# Edits to a minibinder against a cupin protein

The target is a cupin type-2 domain-containing protein from Actinomycetes.

Target sequence: MPIIRPHEAQQFAAHGSTFASYVSPRRGAKELCAWKLTVPAGQMGIAHRPSNEEVLLVLDGSLSVSLDGVVEEARAGAVIVVPAGSEVKVDGGATDSSAWVTTTPGLQATTVDGAVLSPPWAQ

Starting binder sequence: SEDEELLAAMKEYAEQLAKKARLKARKAAKKSGKKVKYNVTHVIVIYRYDDKGNLVTRHEIIVIVILN

The predicted pose of the binder on its target:
């Protein structure tokens, strides 16, 4: 089915945030991977280096984004480009926020302590 | 089945988180030169819904790492 409706997304809750996975390798994707990230107000993210380039489009609210040590606020409508291997941390703002995330299949995250994680919403 | 594949992906992620927590605890103990109490908990939940919006499946994995 070429259309994925919200109830068909696989809903993950982890690290205080929600990841609604629409597109992933497990679901037959070949070239793209995508999910809706929901970040509660004030929720701190985890600093990591993604194995694949990511694009985040802020849908609602705002996010505080640290990219290679530079911190900026991204409000609804903003697009964040995270190069593969860059250190990124995405923190929630004053209100609940959401973003659409697109990357390539099989994204892994390397945390600052060197651990490699395979987020299930991207496998 | 689809549920089995989802649960396997969650278990793999949970194992990666547990490994990370154990490694962090070892580094802390080595740095201090003493036994270190270390308690880490992670909760990972997946929800699946039907086409009417009803919850069909809820799987929860709790990762607990305790070192004395």
């Amino acid at each position: 089915m070429p259309i994925i409706r919200p109830h068909e997304a696989q809903q993950f809750a982890a690290h205080g945030s929600t990841f609604a996975s629409y597109v992933s390798p497990r679901r037959g994707a070949k070239e793209l991977c995508a999910w809706k990230l929901t970040v509660p107000a004030g929720q701190m993210g985890i600093a990591h280096r993604p194995s694949n380039e990511e694009v985040l489009l802020v849908l609602d609210g705002s996010l505080s984004v640290s990219l290679d040590g530079v911190v900026e606020e991204a409000r609804a409508g903003a697009v964040i480009v995270v190069p593969a291997g860059s250190e990124v941390k995405v923190d929630g703002g004053a209100t609940d926020s959401s973003a659409w995330v697109t990357t390539t299949p099989g994204l892994q995250a390397t945390t600052v302590d060197g651990a490699v994680l395979s987020p299930p919403w991207a496998q | 089945s689809e549920d089995e594949e989802l649960l396997a992906a969650m278990k793999e992620y949970a194992e990666q988180l547990a490994k990370k927590a154990r490694l962090k605890a070892r580094k802390a103990a080595k740095k201090s030169g003493k036994k270190v109490k270390y308690n880490v908990t992670h909760v990972i939940v997946i929800y699946r819904y039907d086409d009417k919006g009803n919850l069909v499946t809820r799987h929860e994995i709790i990762v607990i790492v305790i070192l004395n």

All structures here are computer models, and every effect on binding is predicted from them rather than measured.

## L6F/D50P

In the binder's helix, L6 rests against target Q10, F12 and R26, while loop residue D50 grazes target H7. What do phenylalanine and proline do here?

Predicted binding is weaker, so the starting design remains the baseline. The mutant cannot be placed reliably on the target. The ring may be too bulky, or proline may distort the loop.

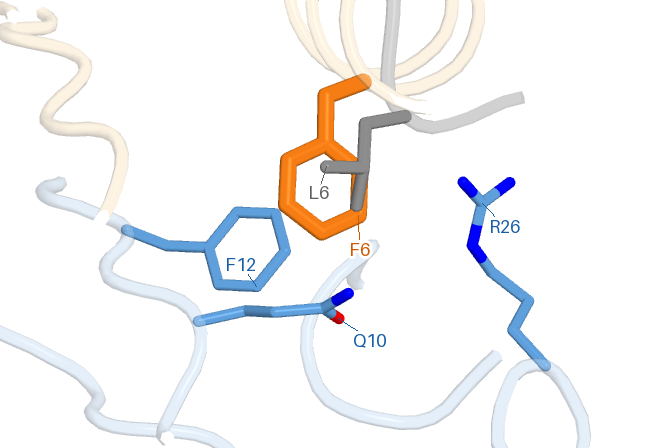
L6F near target Q10, F12 and R26, with the old side chain gray, the new one orange and target residues blue. Dashes in these pictures mark polar contacts in a single prediction; the text goes by what most predictions agree on, which may be fewer bonds.

## Y13W/Y49H

Helix residue Y13 hydrogen-bonds to target H15 and lies along L117 through W121; strand residue Y49 contacts target Q11. How do other aromatic rings compare?

The pair is predicted to be harmful and is dropped. No dependable pose emerges, though tryptophan may fit poorly where tyrosine reaches H15.

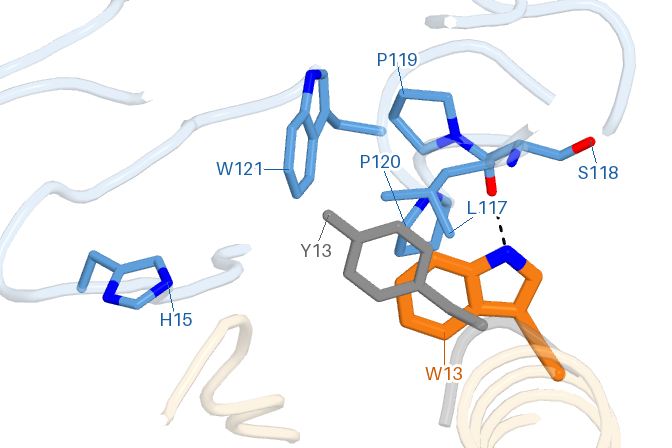
Y13W beside target H15 and L117 through W121.

## L6V/Y47K

L6 meets target Q10, F12 and R26, and strand residue Y47 both packs against target Q11 and pairs with its backbone. What follows from valine and lysine?

Predicted affinity rises sharply, and this mutant becomes the baseline. V6 still touches F12 and R26, and K47 keeps the backbone bond. Binder E2 gains a hydrogen bond to target Q10 and a salt bridge to R27, while binder A9 reaches target P120. Valine may let the helix settle closer, but either edit could be responsible.

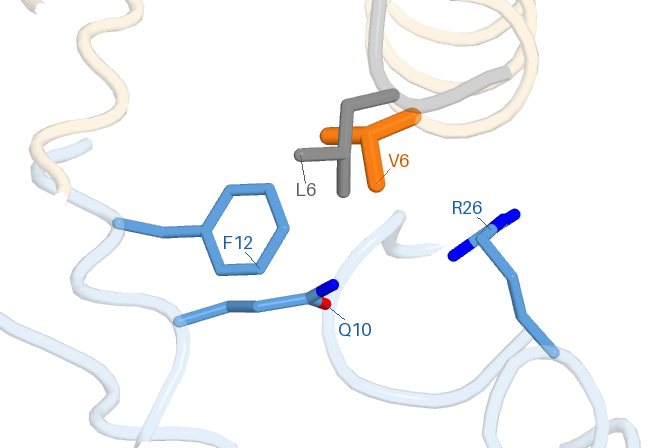
L6V beside target Q10, F12 and R26.

## V6L/L17Y

On the helix, V6 touches target F12 and R26, and L17 touches target H15 and L117. What if both side chains grow?

Predicted binding is much weaker, and the baseline stands. The model finds no convincing placement, perhaps because added bulk at either site holds the helix away.

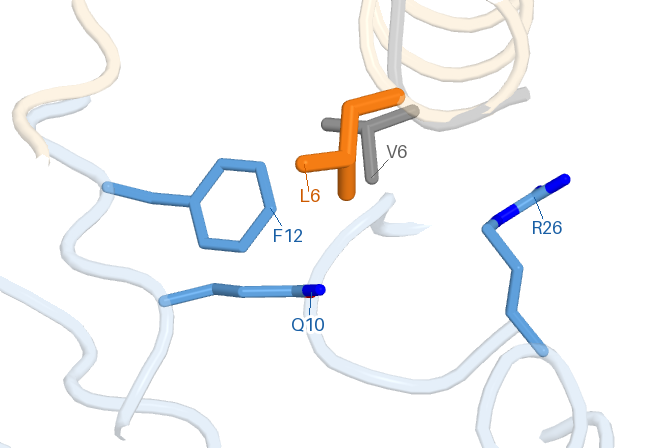
V6L beside target Q10, F12 and R26.

## E5D/Y13Q

Helix residue E5 leans on target R26, and Y13 bridges target H15 and the L117–W121 stretch. How do a shorter acid and a glutamine fare?

Predicted affinity falls steeply, and neither edit is kept. There is no trustworthy pose to inspect. Glutamine can form hydrogen bonds, but probably cannot replace the ring's broad packing surface.

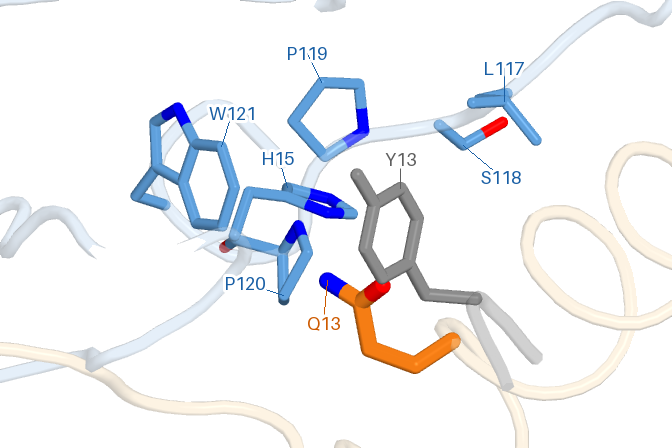
Y13Q, overlaid on the baseline's pose, with target H15 and L117 through W121.

## E2N/Y13F

Early in the helix, E2 bonds to target Q10 and R27; further along, Y13 bonds to target H15. What happens without the charge of one and the hydroxyl of the other?

The edits are expected to reduce affinity greatly and are discarded. The pose is uncertain, but losing polar anchors at two points on the helix is a plausible cause.

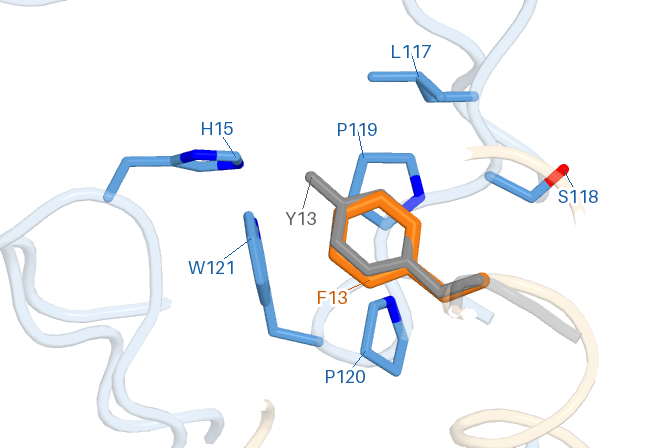
Y13F beside target H15 and L117 through W121.

## E5F/I44T

E5 contacts target R26, and strand residue I44 brushes target A13 and A14. What comes of making the first aromatic and the second polar?

This is predicted to be very harmful, so the baseline holds. No reliable pose results, and the modest original contacts do not explain so large a loss.

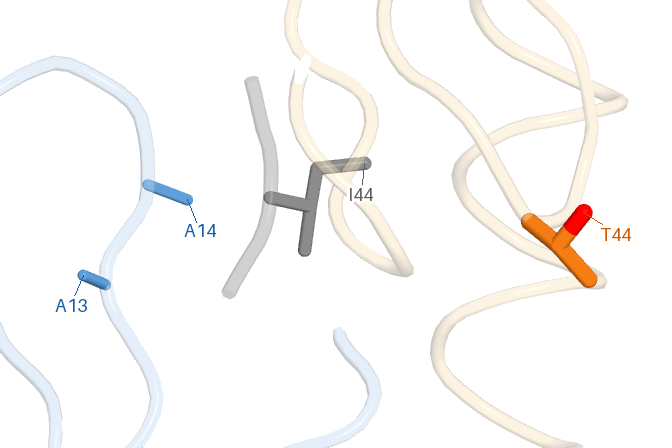
I44T, overlaid on the baseline's pose, with target A13 and A14.

## V43T/I46A

On the binder's strand, V43 skims target A13, A14 and H15, while I46 presses against target Q10 and F12. How do threonine and alanine compare?

Predicted binding is stronger, and both edits join the baseline. T43 stays marginal and A46 still touches F12. Target Q10 gains contact with binder V6 and a hydrogen bond from K47's backbone, but loses its bond to E2. Some packing by binder M10 and D51 also goes, and D51 nears the like-charged target E8. A smaller residue 46 may ease strand pairing, though it is not tested alone.

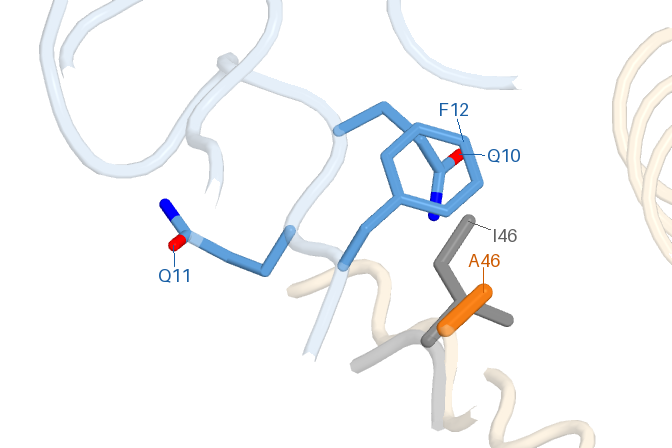
I46A beside target Q10, Q11 and F12.

## Y13F/Y49R

Y13 hydrogen-bonds to target H15, and Y49 lies against target Q11. What if these tyrosines become phenylalanine and arginine?

Predicted affinity falls, and both tyrosines stay. F13 still lines target L117 through W121 but loses H15, while R49 leaves Q11 and only grazes target H7. The hydroxyl at position 13 probably matters, although the lost Q11 contact could contribute.

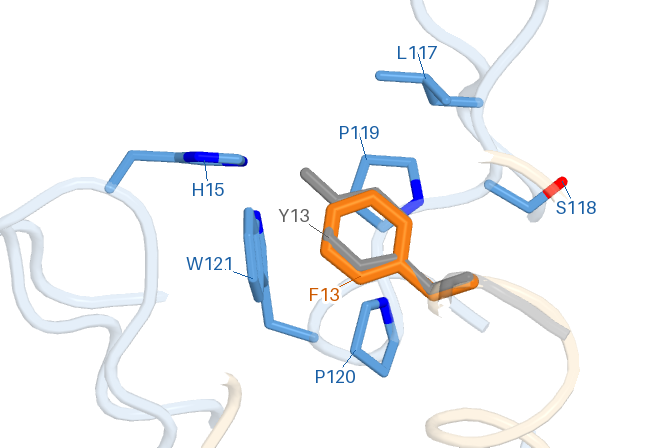
Y13F with target H15 and the L117–W121 stretch.

## K20A/K47S

Helix residue K20 forms a salt bridge with target D113 and touches T111 and A115. K47 bonds through its backbone to target Q10 and Q11. What does replacing both lysines with short residues do?

It is predicted to be helpful, and the mutant becomes the baseline. A20 gives up the salt bridge, but binder L23 now meets target D113 and A115, and binder K24 also meets D113. S47 retains both backbone bonds. Removing K20's long side chain may let the next helical turn approach, though the two edits are not separated.

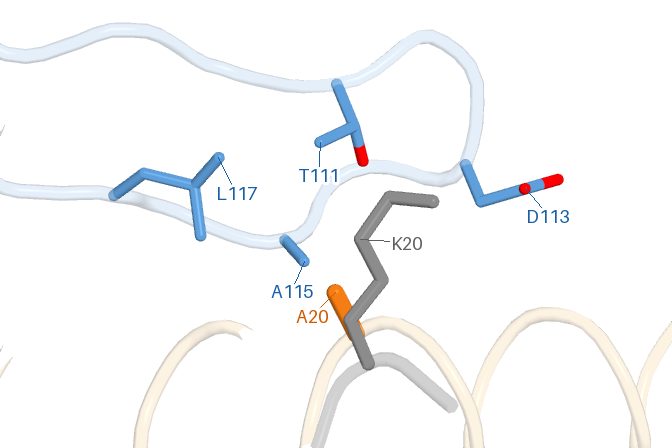
K20A beside target T111, D113, A115 and L117.

## K24M/Y49F

Helix residue K24 rests on target D113, and Y49 on target Q11. Do nonpolar replacements change anything?

Predicted binding is about the same, and the baseline is retained. M24 and F49 keep those contacts, and binder L23 adds target G114. Neither the charge nor the hydroxyl appears essential.

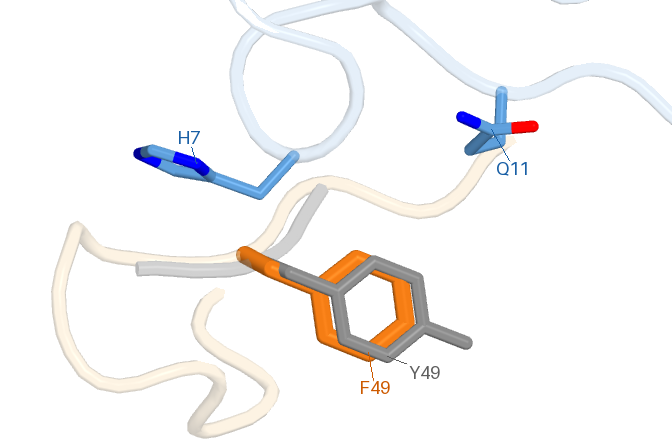
Y49F beside target H7 and Q11.

## E5Y/E12M

Helix residues E5 and E12 lightly touch target R26 and S118, respectively. What do tyrosine and methionine offer?

They are predicted to be harmless but bring no gain, so neither is kept. Y5 packs against target R26 and Q123, while M12 stays peripheral. Binder E2 gains a salt bridge to R26 and binder A9 reaches Q123, so added contacts need not raise predicted affinity.

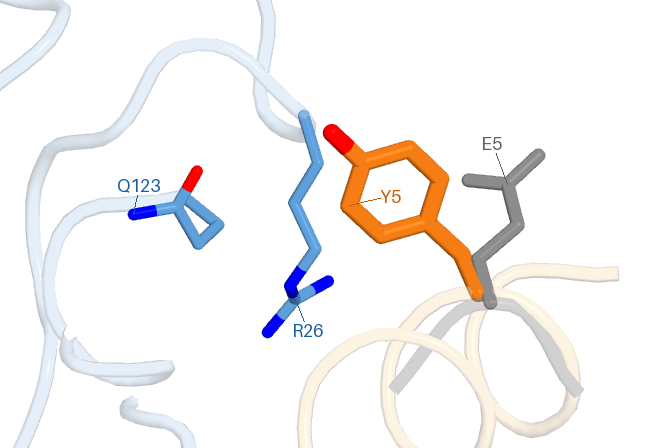
E5Y beside target R26 and Q123.

## K24A/S47E

K24 touches target D113, and S47 bonds to target Q10 and Q11. What if one shrinks and the other turns acidic?

Predicted affinity holds steady, and the baseline is unchanged. A24 nearly loses D113, while E47 keeps both bonds, presumably because they use its backbone.

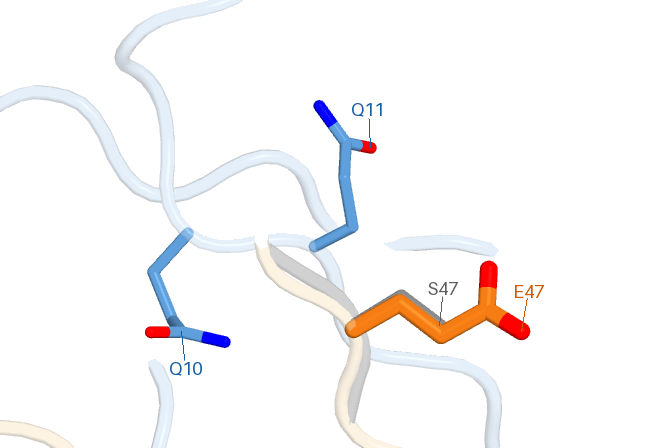
S47E beside target Q10 and Q11.

## V6Y/L23M

V6 sits against target Q10, F12 and R26; further along the helix, L23 meets target D113 and A115. How do tyrosine and methionine fare?

They are expected to reduce affinity and are set aside. Y6 keeps the same partners, while M23 trades D113 for target G114. The contacts give no clear cause, but crowding would fit the other large residues tried at position 6.

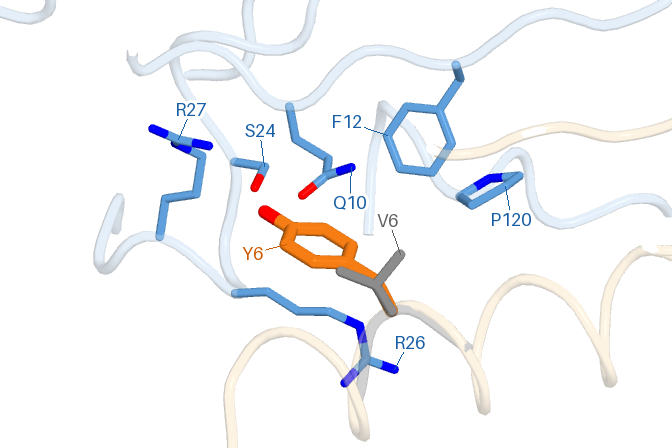
V6Y among target Q10, F12, S24, R26, R27 and P120.

## M10F/K27H

On the helix, M10 brushes target F12 and P120, and K27 hydrogen-bonds to the backbone of target D113. What do rings do at these sites?

Predicted binding is weaker, so the baseline stays. F10 packs against F12 and H27 bonds to D113, but the bond to that residue's backbone is gone, and binder A9 loses target P120. The phenylalanine may nudge the helix, or histidine may lack lysine's reach.

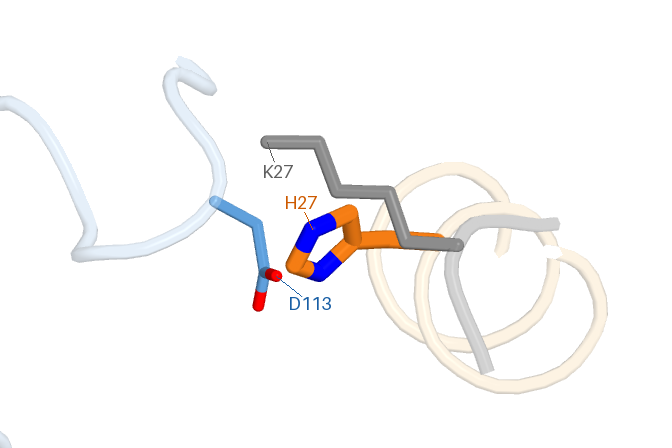
K27H beside target D113.

## L23E/A46H

L23 lies against target D113 and A115, and A46 against target F12. What happens when both become polar?

Predicted affinity falls, and the edits are dropped. H46 adds a hydrogen bond to target Q10, but E23 has no lasting contact, possibly repelled by D113. Binder V6, Q16 and K27 each lose some packing, which gains at E2, M10 and K24 apparently do not offset.

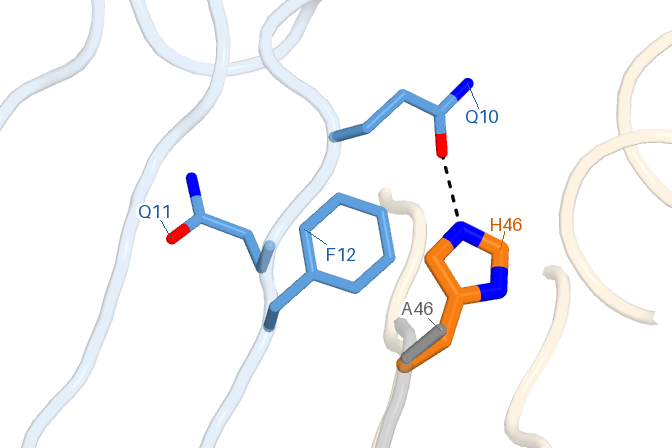
A46H beside target Q10, Q11 and F12.

## K24A/N39E

K24 contacts target D113, while strand residue N39 has no steady partner on the target. Do alanine and glutamate make a difference?

Predicted binding is essentially unchanged, and the baseline remains. A24 only skims D113 and E39 stays uninvolved, again suggesting that position 24 contributes little.

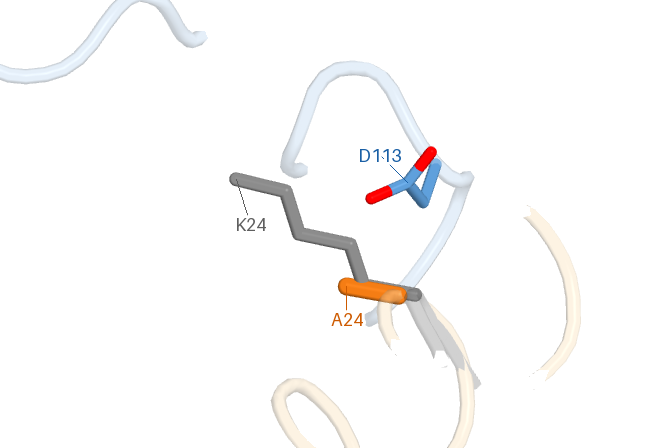
K24A beside target D113.

## The design with L6V/K20A/V43T/I46A/Y47S

This design ranks best in the series, with a confidently modelled interface and much stronger predicted binding than the start.

Final binder sequence: SEDEEVLAAMKEYAEQLAKAARLKARKAAKKSGKKVKYNVTHTIVASRYDDKGNLVTRHEIIVIVILN

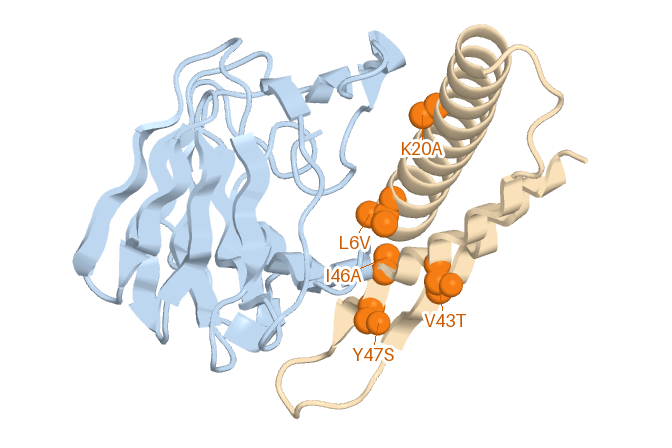
The final complex, with the target pale blue, the binder pale orange and side chains that differ from the start as orange spheres.

## What this target wants from a binder

The predictions favor a helix and a strand acting together, though paired edits make each position's preference an inference. On the helix, they favor tyrosine at 13, bonding to target H15 and covering L117 through W121, and a compact valine at 6 against target F12 and R26. Binder E2 supplies an acid for target R27, Q16 bonds to target S118, and L17 packs against target H15 and L117. Near target D113, they favor a small residue at 20, leucine at 23 and lysine at 27.

On the strand, binder positions 45 and 47 pair with the backbones of target A13 and Q11, and the side chain at 47 can vary. Alanine suits 46 beside target F12, and tyrosine or phenylalanine suits 49 against target Q11.

The predictions argue against replacing binder Y13, adding bulk at 6, 17 or 46, or placing an acid at 23 beside target D113.